Side-chain edits in a minibinder against a bacterial DUF1971 protein

A lysine sits on a helix in the middle of this binding site, its positive charge flanked by a nonpolar proline and valine. It belongs to the target, a bacterial DUF1971 domain-containing protein. A 90-residue minibinder faces the site mainly with its third strand and its second and fourth helices.

Target sequence: MPLNLTAYQKTPVFTQETIPKVLLHRHTTKEGSWGKISIISGQLCYRILTDPPEEYWLTPDSPGIVEPQVPHQVESLDPVEFYVEFYHEAES

Starting binder sequence: GRVVRELKEILKKYGLEKEYTIEQEGDIIIVKAKDGDKVEKGVNEKEDVIEYLIFAQALNNKKIALKLLNDYSKYMPKELREVYLKYINQ

A model of the two together, with the target as the first chain:
Amino acid sequence: MPLNLTAYQKTPVFTQETIPKVLLHRHTTKEGSWGKISIISGQLCYRILTDPPEEYWLTPDSPGIVEPQVPHQVESLDPVEFYVEFYHEAES
Amino acid sequence: GRVVRELKEILKKYGLEKEYTIEQEGDIIIVKAKDGDKVEKGVNEKEDVIEYLIFAQALNNKKIALKLLNDYSKYMPKELREVYLKYINQ
């Protein structure tokens, strides 16, 4: 994760009942755009859809990092509250 | 296919046809924004593509996001619709 990222957008808090379906399916972020998945309560499965796939359980102490253009998805089998912050690389 | 044509007509209706491409690879609908976002959906889940467009336009063009939400809100749970309204009004 680059050291010079600038936050530019933040989603509302989602729950297991309000997770946008786009996040449950394979998707990517745009070039130069990073995401940080922050868990307020509960846990969230974060799956990086590489070959082989990587799976991480996100908790309040273990946020998720979304790299630009890397296919991924999330899944919730349990109650959760989380939000996503989007960053782009700073230019000078 | 038929679903791709319907989605392209929806894009045209809301003035988004030049901001997204829609393709089908087997059973998967691929929606790609010009600035790099990609969503893969099954053939029979065009409503999920509409949800994606609302989500994306809430960040880019709140008037379009609101119009999409109003036109398609009856297919959404009430709680999800309220989340998107809050997001659009941020």

Every structure and binding change here is a computational prediction, not an experimental observation. Each candidate is built on and compared with the current lead, the best design so far.

1. The first candidate combines Glu51Met and Tyr84Phe. On the binder's second helix, Glu51 rests against target Lys21 and hydrogen-bonds to its backbone, while Tyr84, on the fourth helix, grazes target Pro20. Predicted binding drops sharply. No reliable pose emerges, and this pair alone cannot show which edit is responsible.

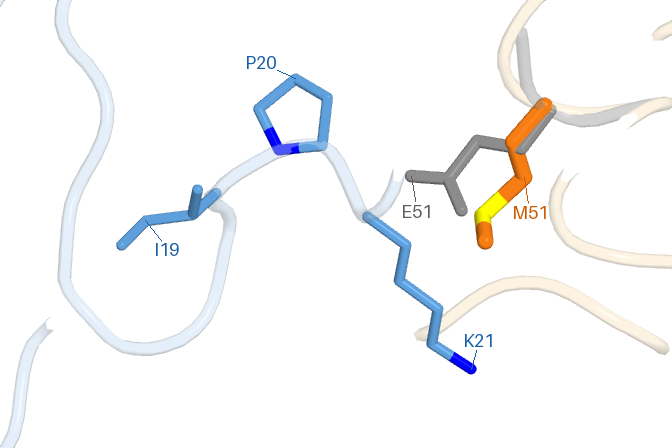
Glu51Met, laid onto the earlier design's pose, is shown near target Ile19, Pro20 and Lys21, with the old side chain gray, the new one orange and the target's residues blue. Each close-up shows one of several predicted models, with close polar atoms joined by dashes; a bond that most other predictions lack is treated as absent in the text.

2. Glu40Gln and Glu79Gln neutralize two binder acids. Glu40, on the third strand, forms a salt bridge with target Arg26, whereas Glu79, on the fourth helix, lies near the like-charged target Glu17. Together the edits weaken modelled binding and leave the pose uncertain. Losing the salt bridge may cost more than easing the repulsion returns.

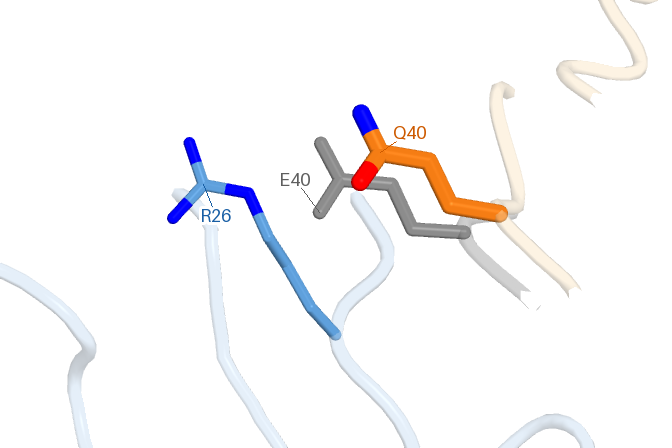
Glu40Gln is shown with target Arg26.

3. Next come Asp48Ala and Glu79Asn. Binder Asp48, on the second helix, makes a salt bridge with target Lys21, and Glu79 is again the acid near target Glu17. In the calculation, the pair appears to compromise binding severely. There is no dependable structure to inspect, though the missing charge at position 48 is a plausible cause.

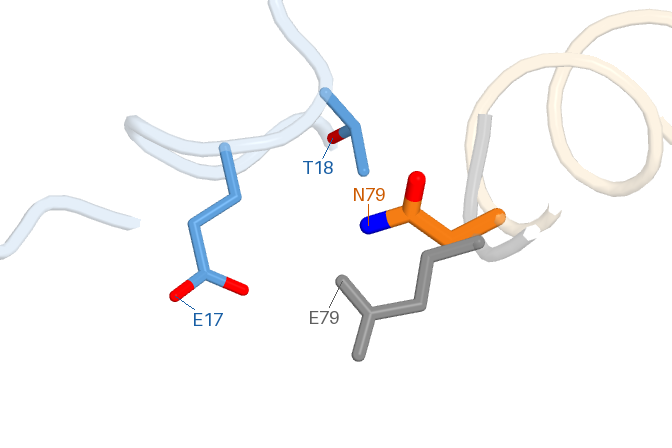
Glu79Asn is shown with target Glu17 and Thr18.

4. Tyr52Leu replaces a second-helix ring that lies against target Val22. With leucine in place, the binder is predicted to underperform the current lead. Its placement is unresolved, but a smaller, branched side chain may cover the valine less well.

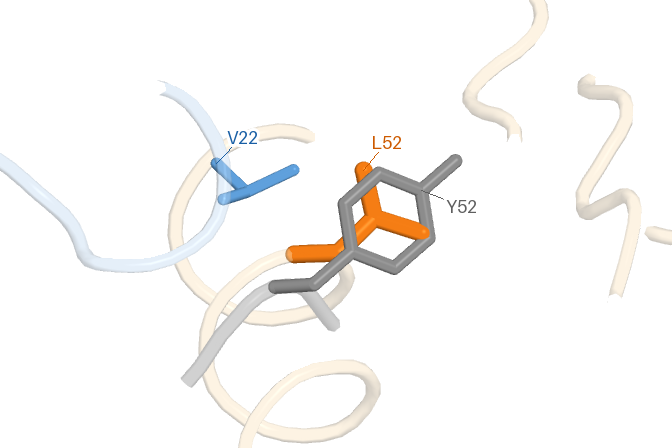
Tyr52Leu is shown with target Val22.

5. Tyr52Trp swaps the same tyrosine over target Val22 for a larger aromatic. Introducing it is expected to lower binding, and again no trustworthy pose results. Since both a smaller and a larger hydrophobic residue fall short, tyrosine's particular shape or its hydroxyl may matter.

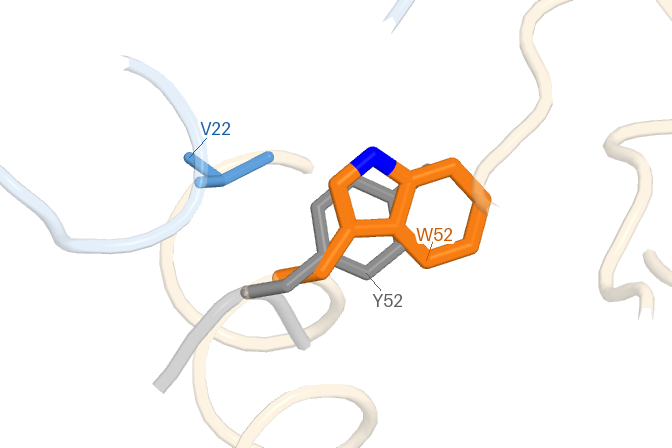
Tyr52Trp is shown with target Val22.

6. Glu51Met now comes alone, removing the acid that hydrogen-bonds to the backbone of target Lys21. Computed binding falls steeply, with no settled pose, so this edit is damaging even without Tyr84Phe. Methionine has similar reach but no charge and little hydrogen-bonding ability, which probably makes it a poor partner for the lysine.

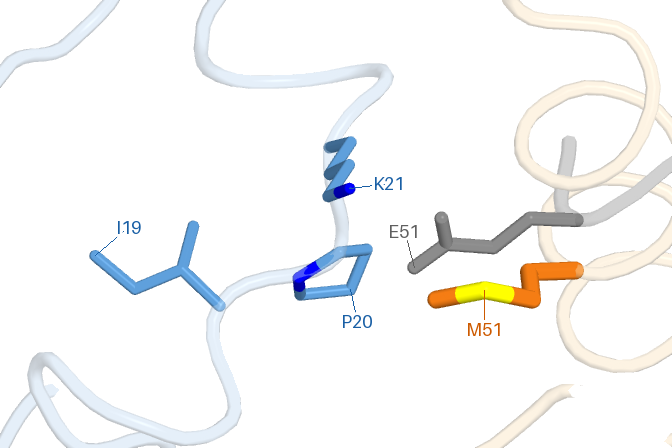
Glu51Met is shown with target Ile19, Pro20 and Lys21.

7. Glu51Tyr puts an aromatic ring in place of that same contact with target Lys21. The edit greatly weakens predicted binding. The geometry is uncertain, but a hydroxyl on a bulky, neutral ring seems to be no substitute for a carboxylate.

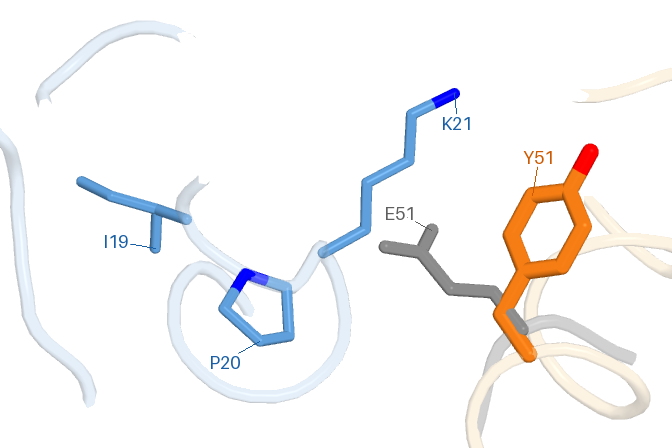
Glu51Tyr is shown with target Ile19, Pro20 and Lys21.

8. Asp48Asn turns the salt-bridge partner of target Lys21 into an amide. As modelled, this appears to compromise binding badly, and the binder cannot be placed with confidence. Asparagine is nearly the same size as aspartate, which points to charge as the important property here.

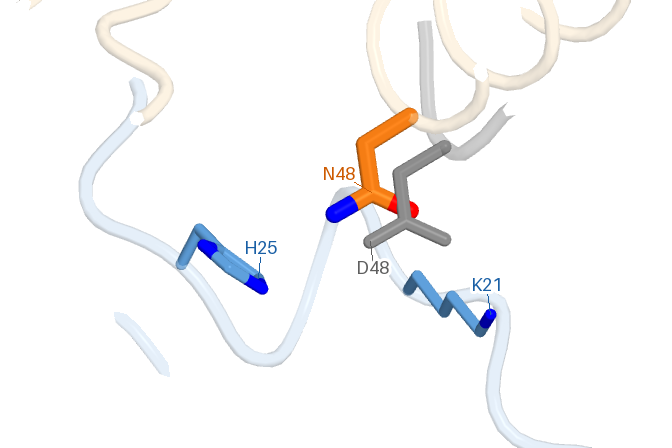
Asp48Asn is shown with target Lys21 and His25.

9. Glu51Asp shortens the acid that meets the backbone of target Lys21 by one carbon. With it, the binder is predicted to outperform the starting design and becomes the current lead. Asp51 only brushes Lys21. Elsewhere, binder Asp35 gains a backbone hydrogen bond with target Glu31, Asn60 bonds to target Gln9, and Leu80 reaches target Phe14, while Val39 leaves target Val22. The shorter acid may keep a negative charge near the lysine while letting the rest of the interface settle.

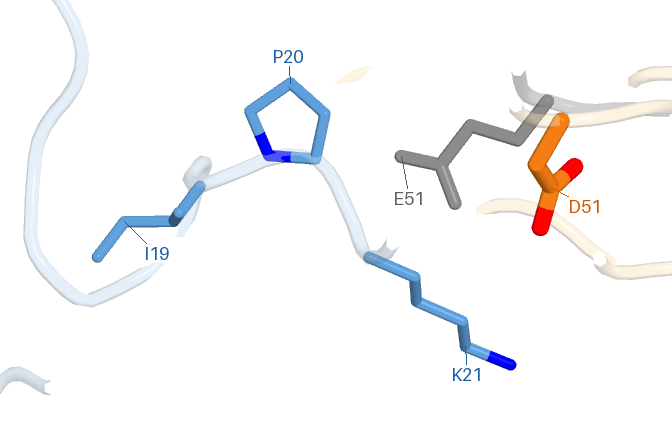
Glu51Asp is shown with target Ile19, Pro20 and Lys21.

10. Leu59Tyr enlarges a second-helix residue that touches Gln9 and Thr11 on a target strand and makes a backbone hydrogen bond to Gln9. Introducing it is expected to lower binding. The tyrosine contacts target Tyr8 and Gln9 and bonds to the Tyr8 backbone, but binder Asn60 loses its bond to Gln9, and Leu80 parts from target Phe14 and Pro20. Accommodating the ring seems to disturb contacts farther away.

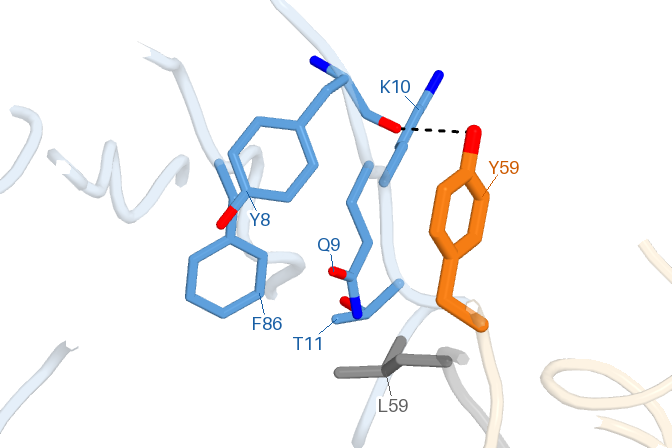
Leu59Tyr is shown with target Tyr8, Gln9, Lys10, Thr11 and Phe86.

11. Asp37Glu and Leu80Met lengthen two binder side chains. Asp37, on the third strand, touches target Lys30, and Leu80, on the fourth helix, sits against target Phe14, Thr18 and Pro20. Predicted binding rises, and both edits join Asp51 in the current lead. Glu37 spans target Thr29 and Lys30, Met80 meets target Thr18, Ile19 and Pro20, and binder Val39 gains target Val22 and His27. Extra reach may help at either position. Asp48 loses its salt bridge with target Lys21, so that exact pairing seems dispensable in this design.

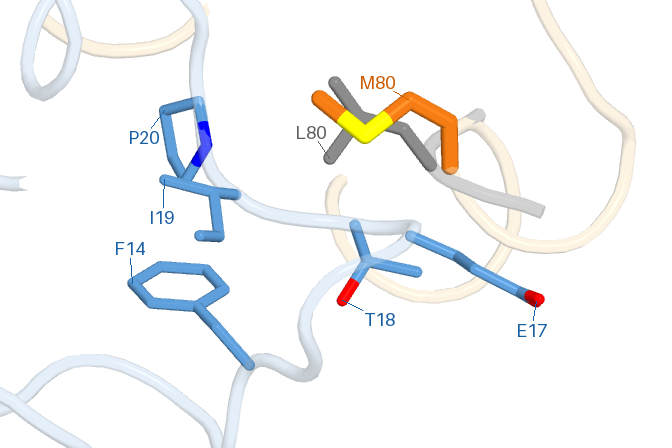
Leu80Met is shown with target Phe14, Glu17, Thr18, Ile19 and Pro20.

12. Phe55Gln changes the second-helix ring that covers target Thr11, Pro20 and Val22. The edit weakens computed binding by a wide margin. Glutamine keeps only the Pro20 contact, and binder Asp51 loses its hold on target Lys21. A flexible, polar side chain is probably ill suited to this largely nonpolar patch.

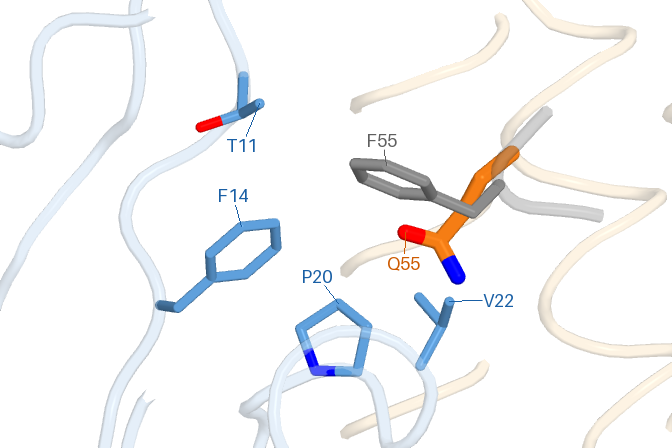
Phe55Gln is shown with target Thr11, Phe14, Pro20 and Val22.

13. Phe55Trp and Tyr84Arg alter two binder rings that both lean on target Pro20, with Phe55 also covering Thr11 and Val22. In the prediction, they appear to compromise binding heavily. Trp55 contacts target Phe14 and Pro20, Arg84 hardly reaches Pro20, and binder Met80 loses target Thr18 and Ile19. The larger ring, the new charge or both could be disrupting the packing.

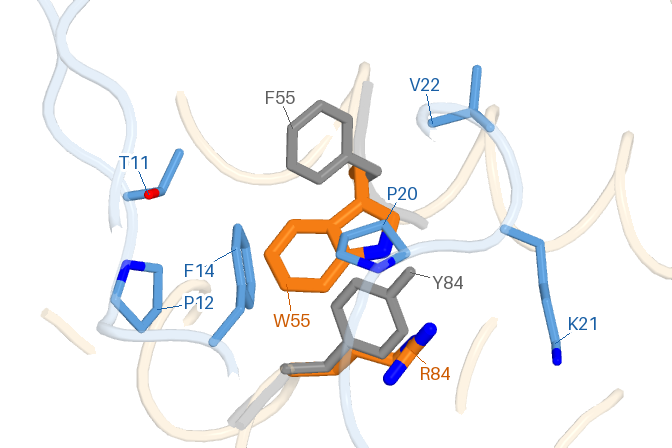
Phe55Trp and Tyr84Arg are shown with target Thr11, Pro12, Phe14, Pro20, Lys21 and Val22.

14. Lys41Phe replaces a third-strand lysine that makes only glancing contact with target His25. With it in place, the binder is predicted to far outperform the current lead, and the edit is carried forward. Phe41 lies against His25, the backbone of binder Glu40 gains a hydrogen bond to that histidine, and binder Lys86 meets target Pro12. A flat ring probably offers the histidine a better surface than a mobile, charged chain does.

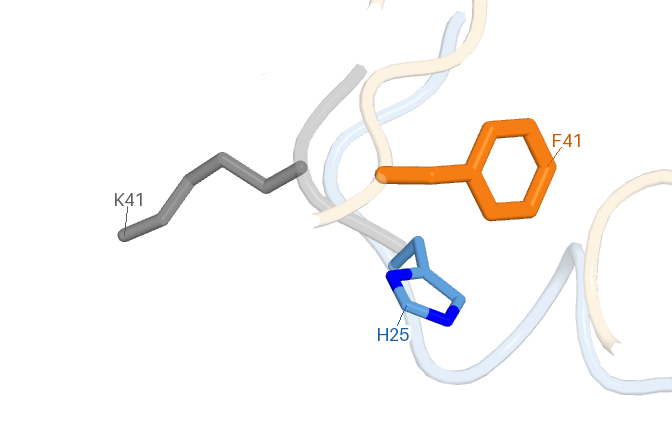
Lys41Phe is shown with target His25.

15. Phe55His puts a smaller, more polar ring where phenylalanine covers target Thr11, Pro20 and Val22. Introducing it is expected to lower binding. Histidine retains Pro20 and Val22 but not Thr11, and binder Tyr84 and Lys86 lose target Pro20 and Pro12, respectively. The patch seems to favor phenylalanine's combination of size and nonpolar character.

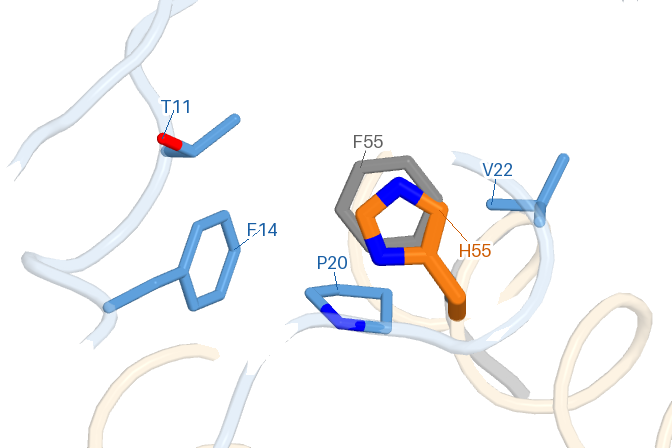
Phe55His is shown with target Thr11, Phe14, Pro20 and Val22.

16. Gly36Gln adds a side chain at the start of the third strand, where the glycine backbone hydrogen-bonds to target Thr28. Modelled binding drops. Glutamine bonds to the Thr28 backbone and touches target Thr29 and Lys30, but binder Asp35 loses its salt bridge with Lys30 and ends up near the like-charged target Glu31. The new side chain may displace better interactions than it supplies.

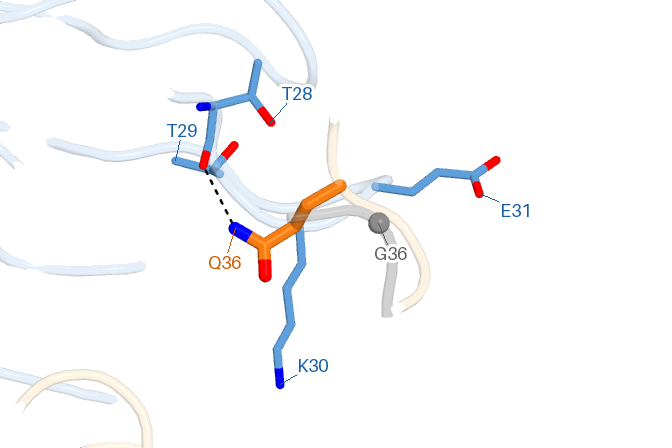
Gly36Gln is shown with target Thr28, Thr29, Lys30 and Glu31.

17. Asp35Glu lengthens the binder loop acid that forms a salt bridge with target Lys30 and a backbone hydrogen bond with target Glu31. The edit leaves predicted binding about as it is, and the current lead keeps Asp35. Glutamate makes the same contacts, perhaps because the flexible lysine can accommodate either length.

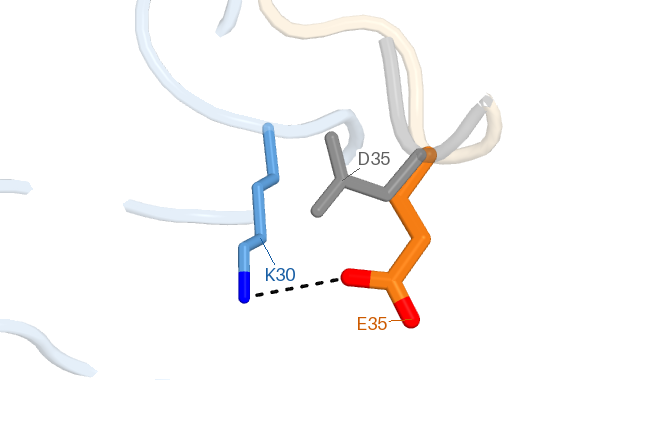
Asp35Glu is shown with target Lys30.

The best design overall is candidate 14, which carries Asp37Glu, Lys41Phe, Glu51Asp and Leu80Met. Its predicted binding is far better than the starting design's, and its interface is modelled with confidence.

Final binder sequence: GRVVRELKEILKKYGLEKEYTIEQEGDIIIVKAKDGEKVEFGVNEKEDVIDYLIFAQALNNKKIALKLLNDYSKYMPKEMREVYLKYINQ

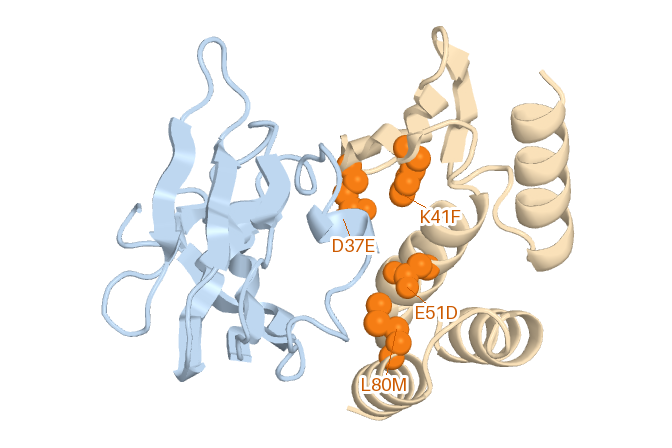
The whole final complex is shown with the target pale blue, the binder pale orange and the side chains that differ from the start as orange spheres.

Around target Lys21, the predictions favor acids at binder positions 48 and 51, with aspartate preferred to glutamate at 51. The neighboring nonpolar surface is best served by binder Phe55 over target Thr11, Pro20 and Val22, and by Tyr52 against Val22. On the fourth helix, Met80, Val83, Tyr84 and Tyr87 extend that packing, although the support for Met80 comes only in combination with Glu37.

Along the third strand, the predictions favor phenylalanine at 41 against target His25 and glycine at 36, with backbone hydrogen bonds running beside target Arg26 and Thr28. Either acid serves at 35 opposite target Lys30, and Glu40 is probably worth keeping opposite Arg26. They argue against neutralizing 48 or 51, resizing the ring at 52, putting polar residues at 55, and adding bulk at 36 or 59, where new contacts come at the expense of existing ones.